# Designing a minibinder against Alistipes MobC

The target is the bacterial mobilisation protein MobC from Alistipes, or possibly one domain of it.

Target sequence: MKKNPKGGRPPKSASEKLKERLTVKMAAADYYALRGKARAAGLTWAEYARTALSRSVVRQRLTAEQMTLLRQLAGMANNLNQLARKANSAGYVQAAAECTALIEKIDTLIDQINE

Starting binder sequence: MKKFSEIYEEMKKELDELESLFKEVKEVGDDIEKKIELKVKMLEVAAKIVSNYADLYLVLLSATGPSEEAKKKVESIYEAGKKDKKELAELLKQ

Backbone model:
């Protein structure tokens, strides 16, 4: 009868270890508000802080994707301007006017997103 | 398929929806989960706008007849729309 001693538990990867530390000061009111949020979520303060910081990185990524959206909208506005000129030259005056209205709306959105 | 005016009305509504979502993002304050939700919705609406933009150009091109310049423009719009759709799909996979 043989038995192969089963190995121990798998070790944590280097990416799972908590090796880095961040220290911050904050106003007491902000501290107690965040502490209340951690308690409501059923998390330790450290767990809550790590989660909140990770979501801040996600928000920055979504902001970068907003800049991509801005570039796409600007490209569409330029292409619609060329399309409006073709439509007008071909006698499709209503379609040209509608393209112009879309361009104005896109430009307004670009201005709002850039604020 | 869809007529130019139908695509125009759809795009107008989608641009209005995008504007409304942007105003909501400004109003949300510090609710990070709600802000992420709203920004994902904005990108979903943007994908619809890109799709309708490509359709708008195709409908007008079919009405005005092909030319070498128009062919190049159609190809450019399709490639831009494909790229935009791919980029949005990657964002929605979060």
């Amino acid at each position: 009868m043989k038995k192969n001693p089963k190995g121990g538990r798998p070790p944590k990867s280097a990416s799972e270890k908590l090796k880095e530390r961040l220290t911050v000061k904050m106003a007491a009111a902000d501290y107690y508000a965040l502490r209340g949020k951690a308690r409501a979520a059923g998390l330790t303060w450290a767990e809550y802080a790590r989660t909140a910081l990770s979501r801040s990185v996600v928000r920055q990524r979504l902001t970068a994707e907003q800049m991509t959206l801005l570039r796409q909208l600007a490209g569409m506005a330029n292409n619609l301007n060329q399309l409006a000129r073709k439509a007008n030259s071909a006698g499709y005056v209503q379609a040209a006017a509608e393209c112009t209205a879309l361009i104005e709306k896109i430009d307004t959105l670009i201005d709002q997103i850039n604020e | 398929m869809k007529k130019f005016s139908e695509i125009y009305e759809e795009m107008k509504k989608e641009l209005d929806e995008l504007e409304s979502l942007f105003k909501e993002v400004k109003e949300v304050g510090d609710d990070i989960e709600k802000k992420i939700e709203l920004k994902v919705k904005m990108l979903e609406v943007a994908a619809k706008i890109v799709s309708n933009y490509a359709d708008l150009y195709l409908v007008l091109l079919s009405a005005t007849g092909p030319s070498e310049e128009a062919k190049k423009k159609v190809e450019s719009i399709y490639e831009a729309g494909k790229k935009d759709k791919k980029e949005l799909a990657e964002l929605l996979k979060q």

All structures and binding effects here are model predictions, and experiments might show something different.

## 1. T64F

The first change replaces threonine with phenylalanine in the binder's helix 2. The starting design has no reliable placement on the target, so T64 has no assignable contacts. The change is predicted to be neutral. The mutant's placement is just as uncertain, and the starting sequence remains the working design.

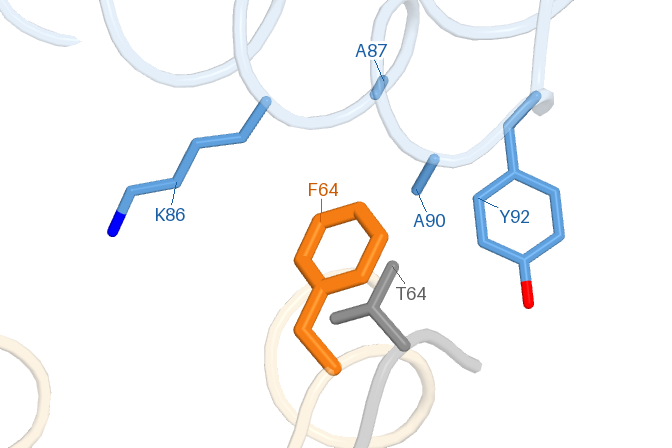
T64F near target K86, A87, A90 and Y92, with the old side chain gray, the new one orange and target residues blue. These views use one predicted model apiece and draw its polar contacts as dashes; the text follows the consensus of the predictions, so the two can differ.

## 2. L56F

Binder L56, also in helix 2 and without known partners, becomes a larger, aromatic residue. Computed binding goes down, and the change is dropped. With neither complex well defined, contacts cannot explain why.

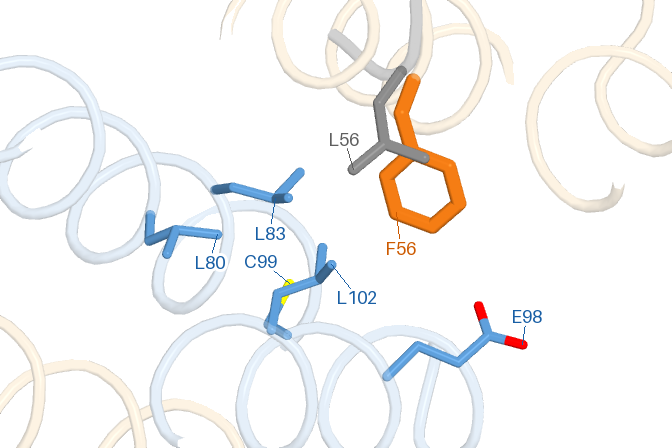
L56F near target L80, L83, E98, C99 and L102.

## 3. E19D

This change shortens an acidic side chain in binder helix 1, whose contacts are so far undefined. It is computed to be unfavorable. The binding mode stays unresolved, and the working design keeps its glutamate.

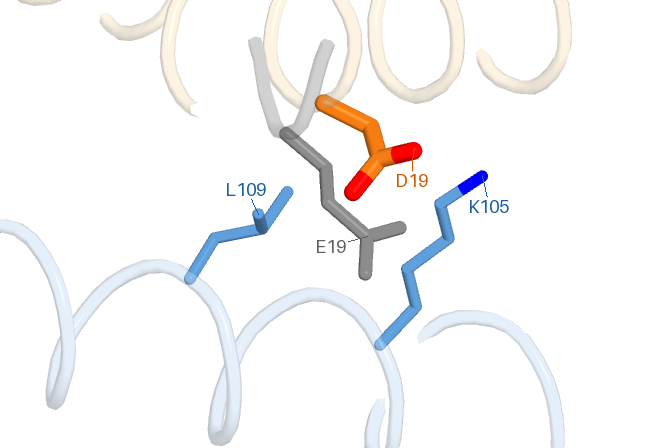
E19D near target K105 and L109, with the old binder overlaid on the new pose.

## 4. E87A

Alanine removes a negative charge from binder helix 3, where E87 has no established partner. Predicted affinity is lower, so the mutant is set aside. It too lacks a dependable placement, leaving the cause open.

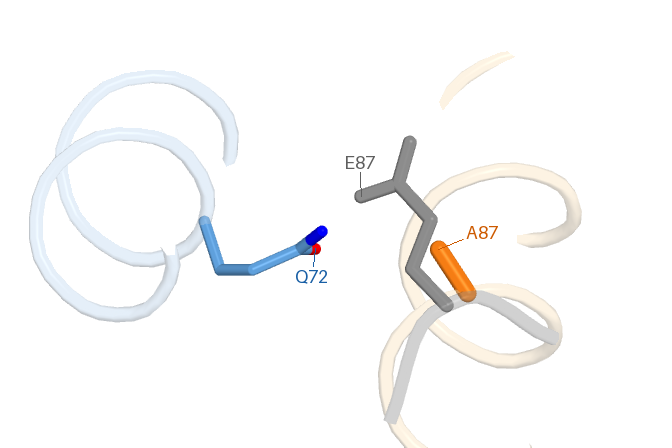
E87A near target Q72, with the old binder overlaid on the new pose.

## 5. E44K and V74A

One change reverses a charge in binder helix 2, and the other trims a side chain in helix 3. Neither old residue has assignable contacts. Together they are predicted to strengthen binding, and this mutant becomes the working design.

The binder now settles into a defined position, yet neither K44 nor A74 consistently touches the target. The effect may be indirect, perhaps through the binder's charge or helix packing, and cannot be credited to either change alone.

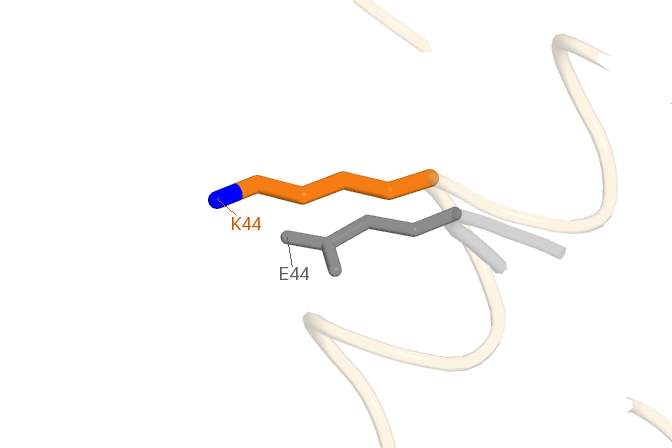
E44K, with no target residue near enough to draw.

## 6. E19L and L56W

Binder E19, here changed to leucine, lies against target L109 and Q112 and hydrogen-bonds to Q112. Binder L56, changed to tryptophan, only grazes target L80 and L102. Computed binding falls sharply, and the pair is discarded.

The defined placement is lost. Leucine cannot make the side-chain hydrogen bond, and tryptophan may be too bulky, as phenylalanine may have been at 56. Either could be responsible.

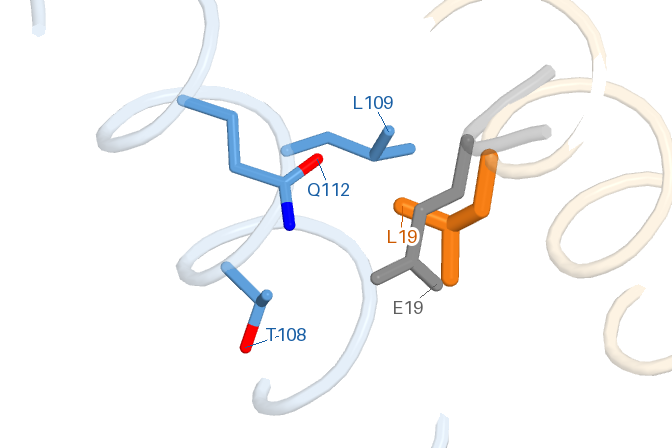
E19L near target T108, L109 and Q112, with the mutant overlaid on the earlier pose.

## 7. T64G

Glycine removes the side chain of binder T64, which rests on target A87, A90 and Y92. The change is predicted to be strongly deleterious and is not kept.

The mutant no longer docks reliably. Glycine probably both gives up packing and loosens the end of helix 2. The neutral T64F result suggests threonine is not the only option, although that comparison involved no defined interface.

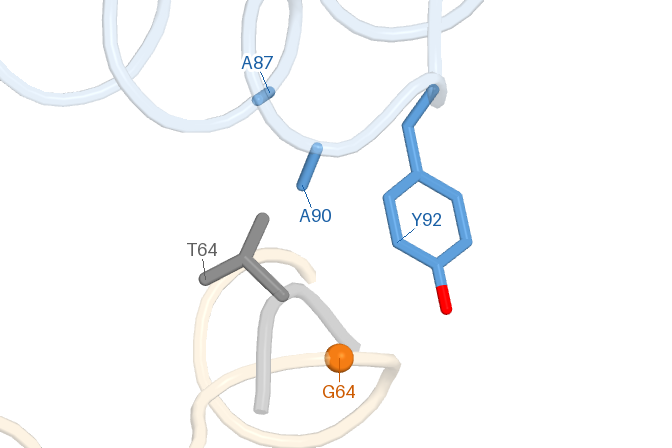
T64G near target A87, A90 and Y92, with the mutant overlaid on the earlier pose.

## 8. L60K

Binder L60 in helix 2 contacts target L83 and A87, and here becomes lysine. Predicted affinity is much lower, so leucine stays. No clear binding mode survives, plausibly because burying a charge against these nonpolar residues costs it water without offering a partner.

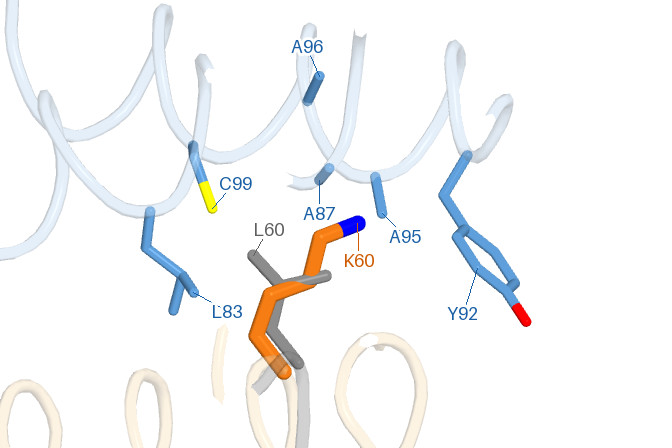
L60K near target L83, A87, Y92, A95 and C99, with the mutant overlaid on the earlier pose.

## 9. E19D and L61Y

Aspartate again replaces binder E19, the partner of target L109 and Q112, while tyrosine replaces binder L61, which brushes target L83. The combination is computed to be unfavorable, and the working design stands.

The mutant's placement is uncertain. Aspartate may be too short to reach Q112, and every replacement of E19 so far has accompanied a predicted loss. The tyrosine's contribution cannot be separated out.

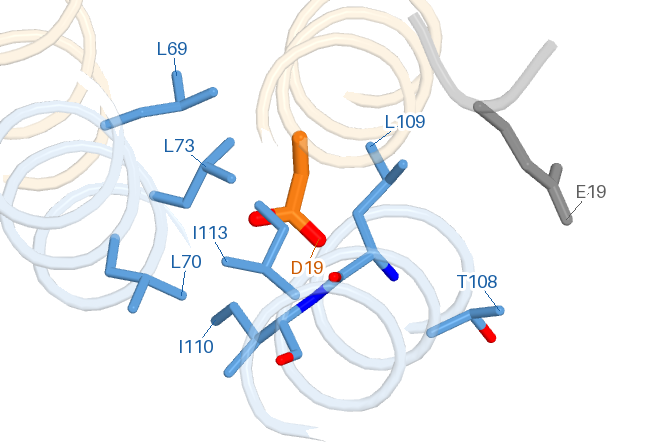
E19D near target L69, L73, T108, L109 and I113, with the mutant overlaid on the earlier pose.

## 10. Y57T

Binder Y57 in helix 2 sits against target N79 and L83, and is exchanged for the much smaller threonine. Computed binding goes up substantially, making this the new working design.

T57 keeps the contact with L83 but not N79. In binder helix 1, M1 now meets target Y92, S5 hydrogen-bonds to target E98, and Y8 reaches target A101, while F22 loses target Q112. Removing the ring may let the binder seat more comfortably.

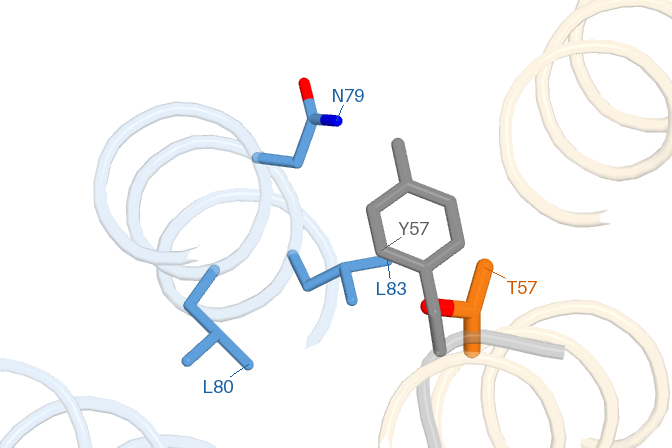
Y57T near target N79, L80 and L83.

## 11. F4E and Y53I

Glutamate replaces binder F4, which lies on target A95 and E98. Isoleucine replaces binder Y53, which covers target M76, N79 and L80 and hydrogen-bonds to N79. The pair is predicted to weaken binding greatly and is dropped.

The complex becomes ill defined. E4 would bring a negative charge near target E98, and I53 lacks tyrosine's reach and hydroxyl. Both explanations are plausible, and this mutant cannot distinguish them.

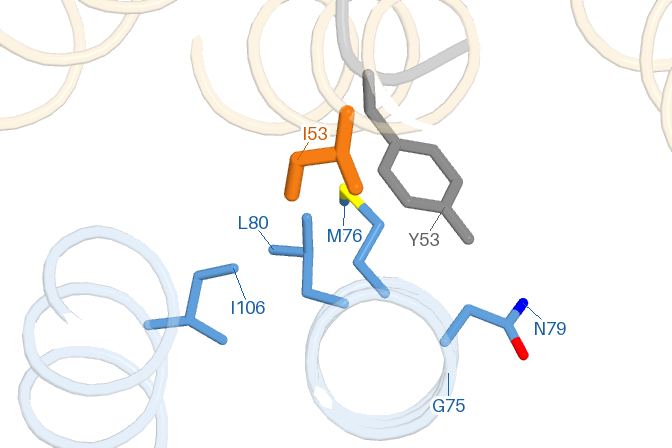
Y53I near target G75, M76, N79, L80 and I106, with the mutant overlaid on the earlier pose.

## 12. K26S

Binder K26 in helix 1 hydrogen-bonds to the backbone of target Q112. Changing it to serine is predicted to be deleterious, and lysine is retained.

S26 makes no lasting contact, probably because it is too short. Binder F4 gains target C99, but binder M1, S5 and L91 lose their contacts with target Y92, E98 and E65, respectively.

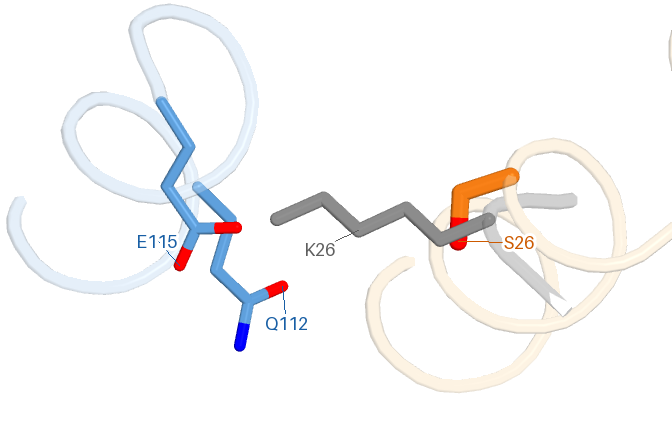
K26S near target Q112 and E115.

## 13. L56V and L88Y

Valine shortens binder L56, which lightly touches target L80 and L102. Tyrosine enlarges binder L88, a helix 3 residue resting on target Q72. Predicted affinity is far lower, and neither change is carried forward.

The binder's position is again unresolved. Tyrosine may crowd the surface around Q72. Larger and smaller residues at 56 have now both accompanied predicted losses, hinting that leucine's shape matters, though only L56F was tried alone.

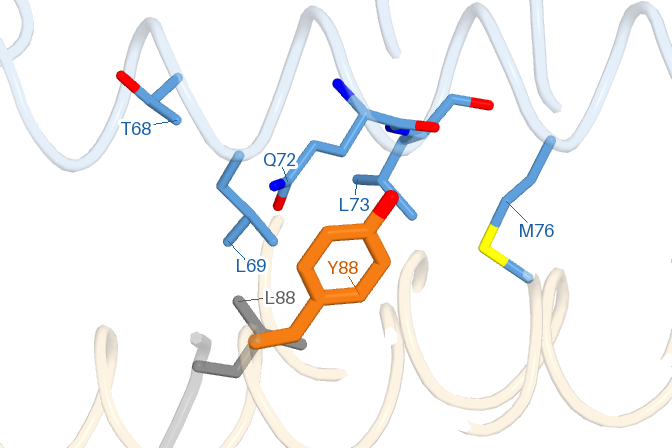
L88Y near target T68, L69, Q72, L73 and M76.

## 14. D16T and L18F

Both changes fall in binder helix 1, where D16 forms a salt bridge with target K105 and L18 contacts target L109. The result is computed to be highly unfavorable, leaving the working design unchanged.

No dependable placement remains. Threonine cannot form the salt bridge and suits helices rather poorly, while phenylalanine may not fit beside L109. Their separate effects are unknown.

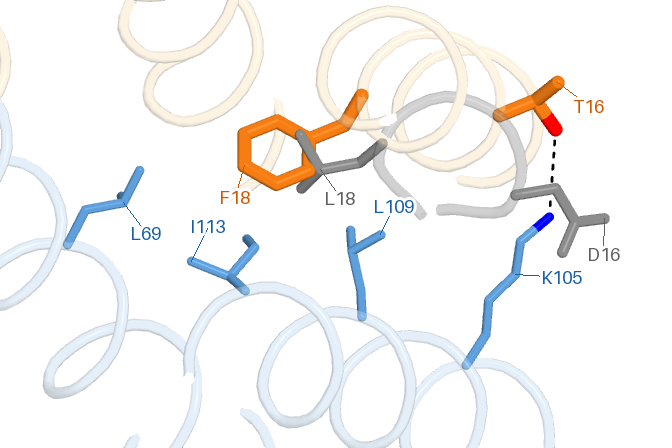
D16T and L18F near target L69, K105, L109 and I113.

## 15. Q94W

The binder's C-terminal residue, Q94, hydrogen-bonds through its backbone to target R61. With tryptophan there, computed binding goes down, so the change is not adopted.

W94 lies against R61, but the hydrogen bond is gone. Binder L43 gains target L69, and binder Y8 loses target A101. The ring may shift this flexible end, trading a polar link for less useful packing.

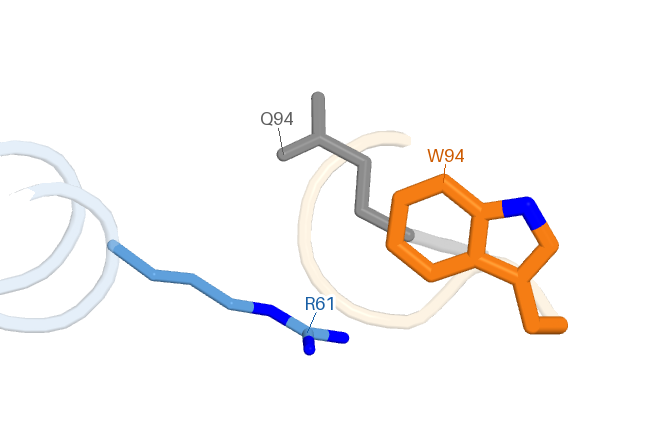
Q94W near target R61, with the old binder overlaid on the new pose.

## 16. G81A

This change adds a methyl group at binder G81 in helix 3, which has no persistent contact with the target. It is predicted to be beneficial, and the mutant becomes the working design.

A81 makes no persistent contact either, and the links from binder M1, S5 and Y8 to target Y92, E98 and A101 disappear. Contacts therefore do not explain the gain. Alanine favors helices much more than glycine does, so it may steady helix 3.

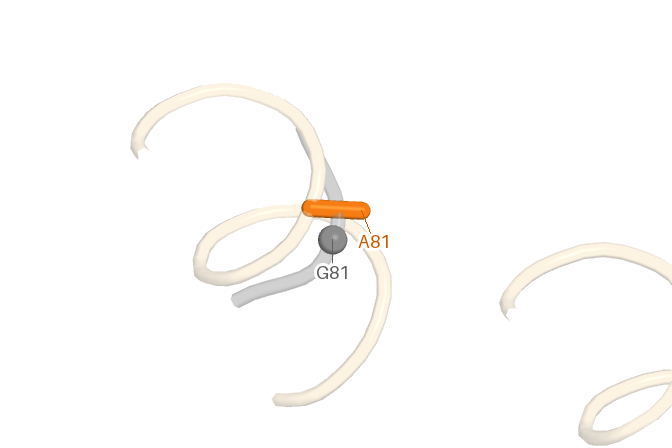
G81A, with no target residue near enough to draw.

## The final design and what the target wants

The best design carries E44K, Y57T, V74A and G81A. Its predicted affinity is far higher than that of the start, and its modelled interface is well defined.

Final binder sequence: MKKFSEIYEEMKKELDELESLFKEVKEVGDDIEKKIELKVKMLKVAAKIVSNYADLTLVLLSATGPSEEAKKKAESIYEAAKKDKKELAELLKQ

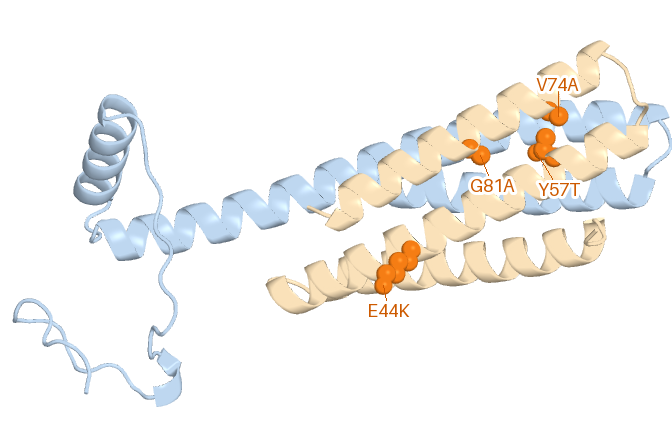
The final complex, with the target pale blue, the binder pale orange and side chains that differ from the start as orange spheres.

The predictions favor nonpolar side chains along the target's helices. In binder helix 1, F4, Y8, M11, L15, L18 and F22 cover a strip from target A95 through L102 and L109 to I113. In helix 2, Y53 covers target M76 and L80 and hydrogen-bonds to N79, while L60 and T64 meet the patch from target L83 to Y92. Position 57 favors a small side chain over tyrosine.

Polar positions appear to need suitable charge and reach. Binder D16 pairs with target K105, E19 bonds to target Q112, and K26 reaches that residue's backbone and target E115. Binder K39 and E87 form salt bridges with target E65 and R71, and the backbone of binder Q94 bonds to target R61. Many of these roles rest on the modelled structure or on paired changes rather than isolated tests.

The predictions argue against a charge at binder position 60, glycine at 64, shorter side chains at 19 or 26, tryptophan at 94 and, less certainly, replacing L56. Away from direct contacts, they favor K44 together with A74, and helix-friendly alanine at 81.